Reviewing a nanobody against molybdopterin adenylyltransferase

The surface this nanobody covers on molybdopterin adenylyltransferase is made of helices and their adjoining loops. It combines a hydrophobic patch and exposed backbone groups with nearby charged side chains.

Target sequence: MVLTTGGTGPAKRDVTPDATLAVAHREMPGFGEQMRQVSLHFVPTAILSRQVGVIRHDSLILNLPGQPKAIKETLEGVKDEQGKVLVKGIFSAVPYCLQLLSEIYVETHAAICESFRPKSARREN

Starting nanobody: QLQLVESGGGLVQAGGSMRLSCAASRNILDYVMGWHRQAPGKQRELVAKIGYKITEYADSVKGRFTISRDNTKNTVYLQMNSLKVEDTAVYYCAAEHYYYDESYWGQGTQVTVSS

Predicted structure:
Amino acid sequence: MVLTTGGTGPAKRDVTPDATLAVAHREMPGFGEQMRQVSLHFVPTAILSRQVGVIRHDSLILNLPGQPKAIKETLEGVKDEQGKVLVKGIFSAVPYCLQLLSEIYVETHAAICESFRPKSARREN
Amino acid sequence: QLQLVESGGGLVQAGGSMRLSCAASRNILDYVMGWHRQAPGKQRELVAKIGYKITEYADSVKGRFTISRDNTKNTVYLQMNSLKVEDTAVYYCAAEHYYYDESYWGQGTQVTVSS
Repeated sequence: MVLTTGGTGPAKRDVTPDATLAVAHREMPGFGEQMRQVSLHFVPTAILSRQVGVIRHDSLILNLPGQPKAIKETLEGVKDEQGKVLVKGIFSAVPYCLQLLSEIYVETHAAICESFRPKSARREN
Repeated sequence: QLQLVESGGGLVQAGGSMRLSCAASRNILDYVMGWHRQAPGKQRELVAKIGYKITEYADSVKGRFTISRDNTKNTVYLQMNSLKVEDTAVYYCAAEHYYYDESYWGQGTQVTVSS
């Protein structure tokens, strides 16, 4: 997993999402959508954020805001004064996403290892 | 540059009310705004902060203080009710940019609560 911080706004200097998309194999638009939902609790200008999540090879790449408190809120989400969840952070989904990427890789390796076993170790059908 | 100027401080009797204002030199749409206070010999502490849809208060002021903002006037307010002597402090307005690691502080306004 690769995390970037900052450079996600609409200004010409904010190139992090452009660079991230340039190396992406698959875009994960749900991550960008969820991160903006978190940010909308703090600032109305969150609609200007260009943050993305992508897959390159077997790695998840996520663009986080530059402000340390905003990073925490993006990952963990936001609760009200009574502790009720107002919006979930992206870490509600990141571990499962990484597990799916890892399980696909592990299954492929297991299948490769199985195919190289001697025939006497396989059942003939 | 963002400049912040507090006003409305002064002397008040315990149990009284006071309203602080913080005028910003430009729009505050990208900022989480807040009030902090520092009593003599104490560390500066968060009193309240306000974003677009969320507010947060220190436990010591919940139910007595209300933070609000008017983005069209670039102004933040702190309504302080049921004041106690322990609320005596210099109150600072703060602005934290949501996206960049930058923050700004006002010069502070003295609030003194007499018994």

Numbering runs sequentially along each chain and follows no antibody scheme. All structures and outcomes come from comparing computer predictions, and none is measured.

At the start, the binder's CDR1 lies against target F42 and T45, CDR2 follows target H41 to P44, and CDR3 reaches target S39, G66, Q67 and K69. Each trial mutates the best design so far, called the reference, and its mutations carry forward only if they improve on it.

Trial 1 makes K53R in CDR2, where the lysine rests against target H41 and shares a backbone hydrogen bond with it. Computed binding is about the same. Arginine keeps these contacts and reaches target L40, apparently to little benefit.

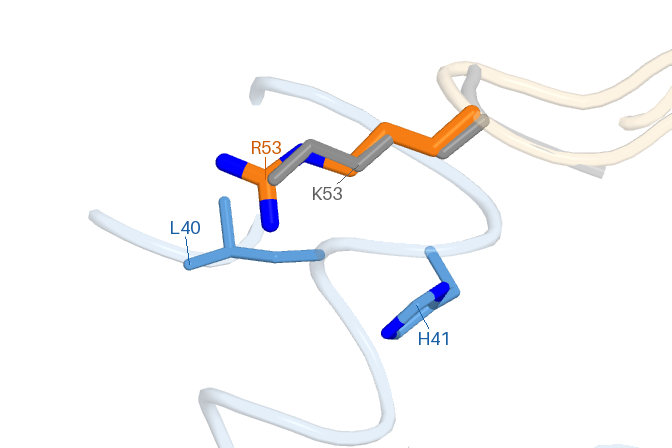
K53R is shown with the old side chain gray, the new one orange, and target L40 and H41 blue. In every panel, a dashed line is a polar contact in that particular model; the description keeps to bonds found in a majority of the models.

Trial 2, Y100E, replaces a CDR3 tyrosine that hydrogen-bonds to target D14. Computed binding goes up, and this becomes the reference. The D14 bond gives way to one from the glutamate's backbone to target Q67, though that exchange does not clearly explain the gain.

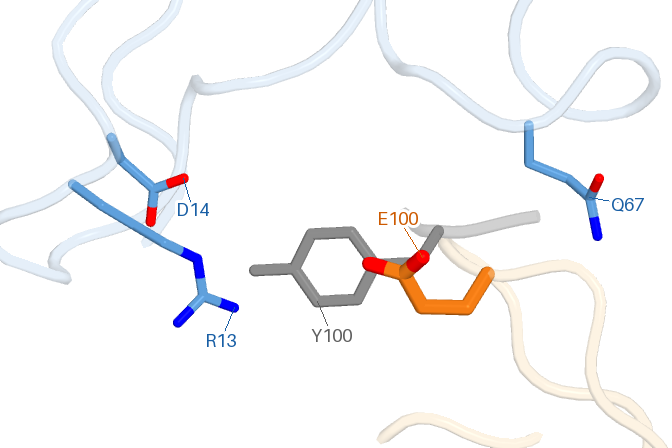
Y100E is shown with target R13, D14 and Q67.

Trial 3 tests Y52N in CDR2. The tyrosine lies across target F42, V43 and P44 and pairs its backbone with those of H41 and F42. Computed binding goes up, so N52 is kept. Asparagine preserves these contacts and adds a hydrogen bond to the backbone of target L40. Its short amide probably suits the exposed backbone there.

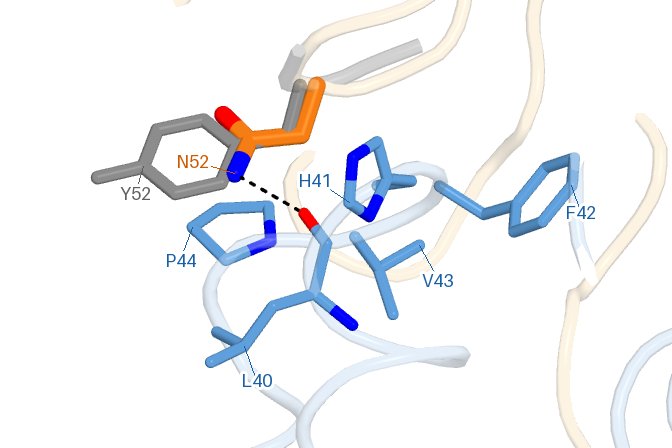
Y52N appears beside target L40 through P44.

Trial 4 combines L29I/Y31W/Y98W. In CDR1, L29 contacts target T45 and Y31 grazes target V43. In CDR3, Y98 hydrogen-bonds to target S39 and nestles against F42, V43 and A70. Computed binding goes down. I29 shifts to target P44, W31 stays peripheral, and W98 keeps the tyrosine's partners while adding target E73. Binder Y99 and E100 lose their respective contacts with target V43 and Q67, so the larger ring may disturb CDR3, but no mutation is isolated.

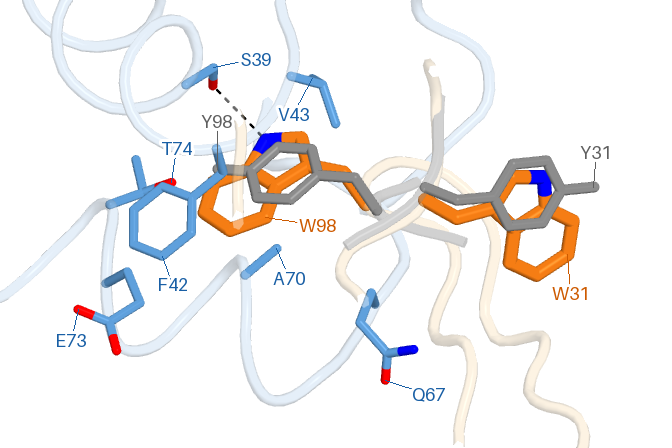
Y98W and Y31W are drawn with target residues including S39, F42, V43 and E73.

In trial 5, E96L changes the CDR3 glutamate that forms a salt bridge with target K69. Computed binding goes down. Leucine leans on target Q67 instead, and binder E100 now sits near the like-charged target D14. The missing charge pair is the likeliest cause.

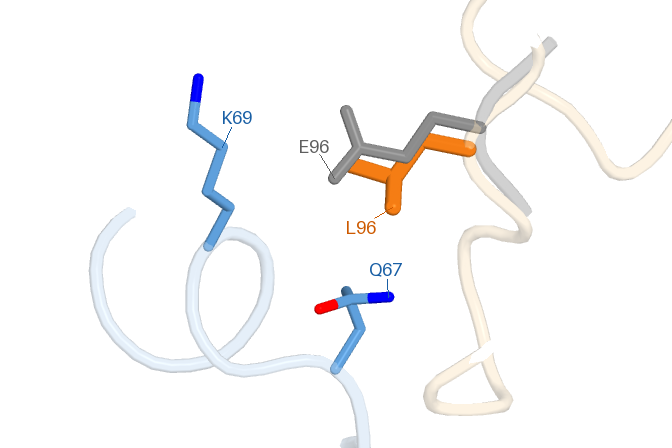
E96L is shown with target Q67 and K69.

Trial 6 makes G51K at a CDR2 glycine that only skims target H41 and F42. Here computed binding goes down. Lysine meets target F42, while binder I54 leaves F42 for target L86, which suggests that a side chain here displaces its neighbours.

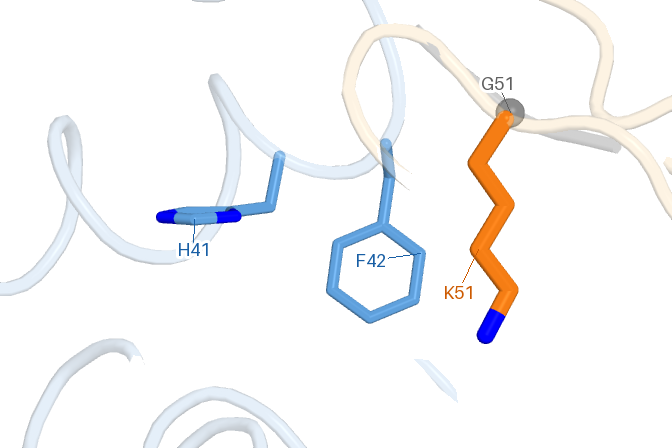
G51K appears beside target H41 and F42.

Trial 7 combines Y57H/Y99W/D101P. Y99 in CDR3 touches target V43 and pairs backbones with target Q67, while Y57 in CDR2 and D101 in CDR3 only brush target E81 and Q67, respectively. Computed binding goes up, and all three enter the reference. H57 hydrogen-bonds to target E81, and P101 stays marginal. W99 spreads over target V43, A46, S49 and P65, hydrogen-bonding to T45 and the G66 and Q67 backbone. Its larger ring plausibly fills this surface better, though H57 may also contribute.

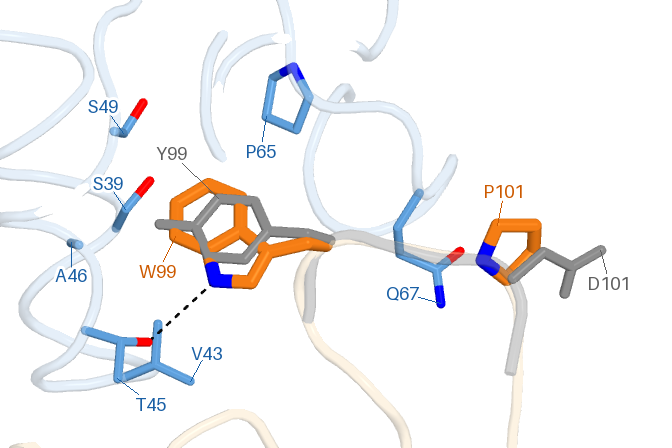
Y99W and D101P are shown with target residues including T45, A46, S49, P65 and Q67.

Trial 8, P101D, restores aspartate where proline skirts target G66, Q67 and P68. Computed binding hardly moves, so P101 stays. D101 grazes target Q67, binder E100 regains a Q67 bond lost in trial 7, and W99 loses target S49 and its backbone bonds. Proline therefore seems unnecessary for the preceding gain.

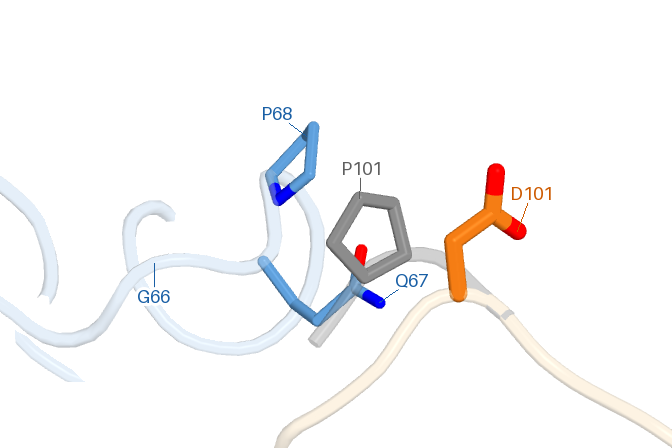
P101D is drawn near target G66, Q67 and P68.

Trial 9 makes H97N in CDR3, where the histidine's backbone hydrogen-bonds to target Q67. Computed binding holds level, although binder W99 loses touch with target P65. Asparagine makes the same bond, which presumably needs no particular side chain.

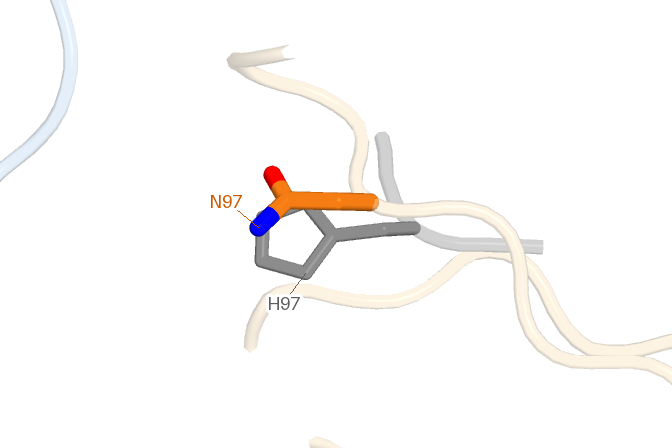
H97N is shown with no target residue near enough to draw.

Trial 10 tests L29F/D30R/T55D. L29 now rests on target P44, D30 in CDR1 hydrogen-bonds to target T45, and T55 in CDR2 lightly meets target E81. Computed binding goes down sharply. F29 keeps its contact, but R30 loses the T45 bond, D55 brings negative charge near E81, and W99 loses its backbone bonds. The broken T45 bond and the repulsion are plausible causes that cannot be separated.

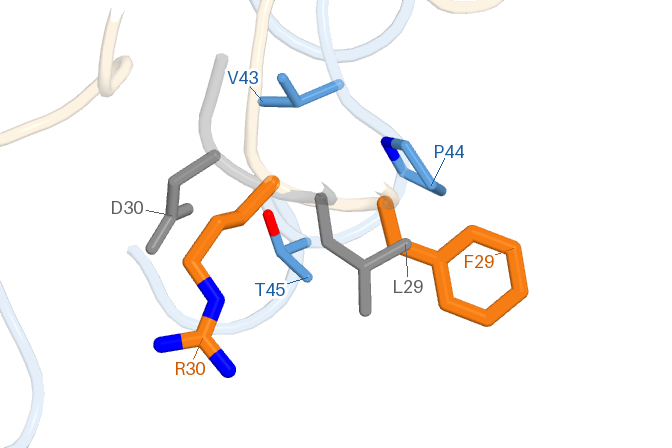
L29F and D30R appear with target V43, P44 and T45.

Trial 11, Y31F, removes the hydroxyl from a CDR1 residue in faint contact with target V43. Computed binding is essentially unchanged. Phenylalanine only brushes target F42 and V43, so the hydroxyl appears dispensable.

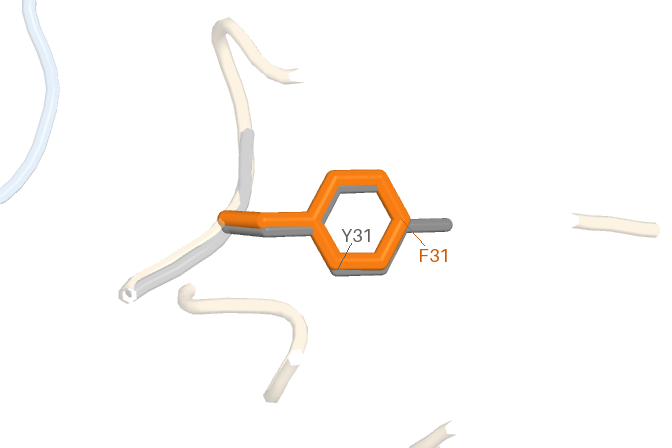
Y31F is shown without target residues, none being close enough.

Trial 12 combines K53Q/T55V/W99F. K53 lies on target H41, T55 grazes target E81, and W99 spans target V43, T45, A46, S49 and P65. Computed binding goes down. Q53 adds a hydrogen bond to H41 and V55 remains peripheral, while F99 gives up target T45, S49, P65 and the G66 backbone bond. The smaller ring is the likely cause, though it is not tested alone.

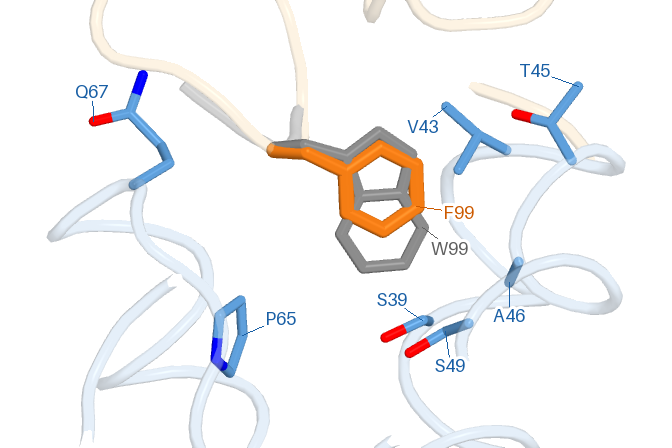
W99F is drawn with target residues including V43, T45, A46, S49 and P65.

Trial 13 makes G51W/Y98V/P101S. G51 and P101 touch the target only lightly, whereas Y98 sits among target S39, F42, V43 and A70. Computed binding goes down steeply, and the binder cannot be placed reliably enough to read contacts. Crowding at binder position 51 and loss of the ring at 98 could each contribute.

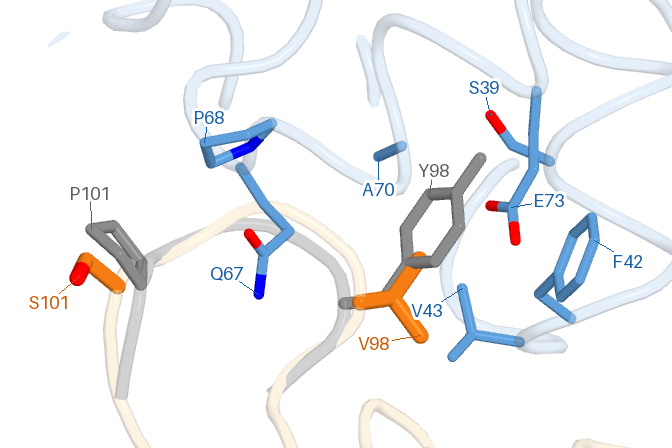
Y98V and P101S are laid onto the earlier pose, with target residues including S39, F42, Q67 and A70.

Trial 14 tries L29I alone, at the leucine resting on target P44. Computed binding goes down. Isoleucine touches target P44 and T45, while binder W99 loses its backbone bonds. Those bonds also vanish in trial 8 without penalty, so the contacts leave this result unexplained.

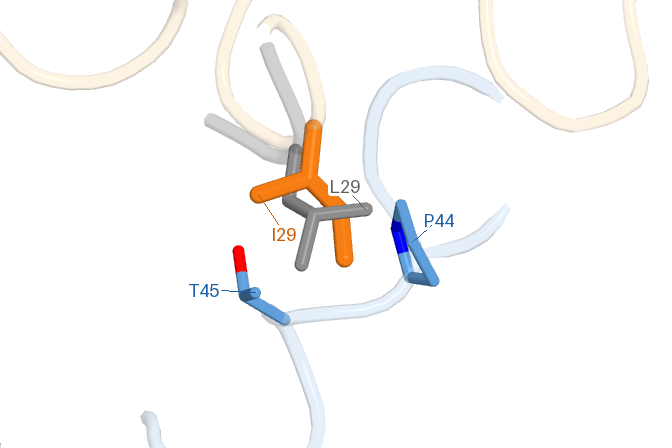
L29I appears beside target P44 and T45.

Trial 15 combines K53I/H97D/E100R. K53 and H97 make backbone hydrogen bonds to target H41 and Q67, respectively, and E100 grazes Q67. Computed binding stays about level. Both bonds survive, and R100 bonds through its backbone to Q67 while approaching the positive target R13. Binder Y98 and W99 gain contacts, though W99 loses its Q67 bond. These positions may be tolerant, or opposing effects may cancel.

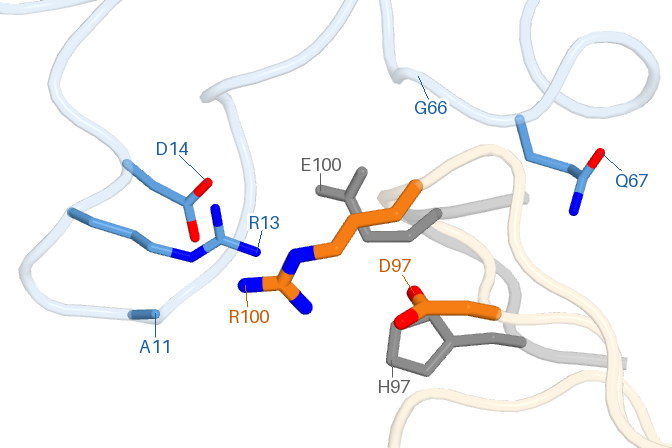
E100R and H97D are shown with target A11, R13, D14, G66 and Q67.

Trial 16, Y98T, replaces the tyrosine that hydrogen-bonds to target S39 and lies against F42, V43 and A70. Computed binding goes down by a wide margin, leaving no trustworthy model of the complex. Threonine has a hydroxyl too, but is probably too short to reach S39 or fill the ring's space.

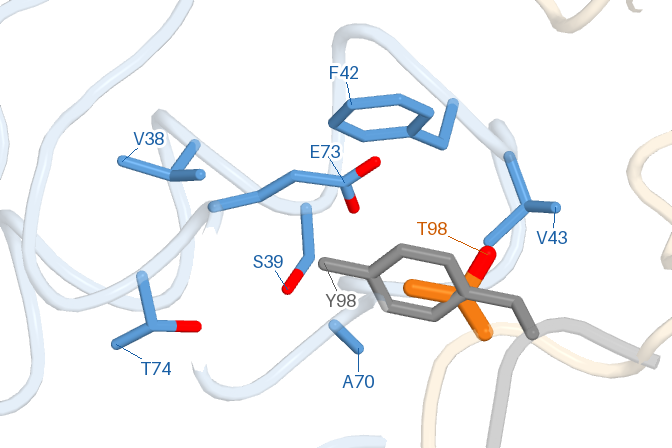
Y98T is drawn with target residues including S39, F42, V43 and A70.

Trial 17 makes G51F/K53S/E56N in CDR2. G51 skims target H41 and F42, K53 pairs backbones with H41, and E56 just reaches target E81. Computed binding goes far down, and the binder's placement becomes uncertain. No mutation is isolated, but bulk at binder position 51 is suspect, since every variant replacing that glycine fares worse.

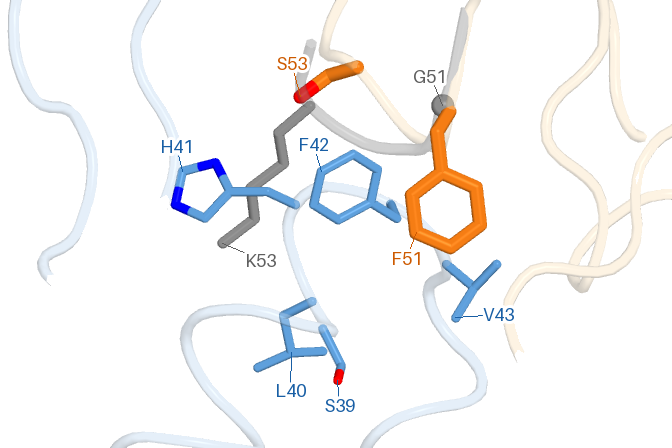
G51F and K53S are laid onto the earlier pose beside target S39 through V43.

The best design is the reference set in trial 7, carrying Y52N/Y57H/Y99W/Y100E/D101P. Its computed binding is far above that of the start, and its interface is predicted with confidence.

Final nanobody: QLQLVESGGGLVQAGGSMRLSCAASRNILDYVMGWHRQAPGKQRELVAKIGNKITEHADSVKGRFTISRDNTKNTVYLQMNSLKVEDTAVYYCAAEHYWEPESYWGQGTQVTVSS

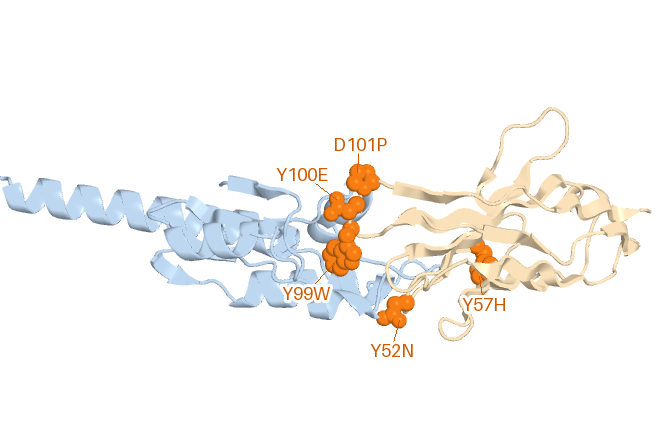
The final complex shows the target in pale blue and the binder in pale orange, with side chains that differ from the start as orange spheres.

The predictions favor a binder that covers the target's F42 and V43 region with large aromatic side chains and well-placed hydrogen bonds. In CDR3, that means tyrosine at 98 reaching target S39, probably tryptophan at 99 extending toward target A46 and P65, and an acidic residue at 96 facing target K69. In CDR2, they favor glycine at 51 and asparagine at 52 against the target backbone. Binder V32 and I54 supply hydrophobic contact, and D30 and H57 supply polar partners for target T45 and E81, though none of these is tested alone. Glutamate is preferred to tyrosine at binder position 100, while 31, 53, 97 and 101 tolerate the single mutations tried.

The predictions argue against adding bulk at binder position 51, shrinking 98, removing the charge at 96, or putting isoleucine at 29. On the weaker evidence of combined mutations, they also disfavor a smaller ring at 99, tryptophan at 98, arginine at 30, and an acidic residue at 55 beside target E81.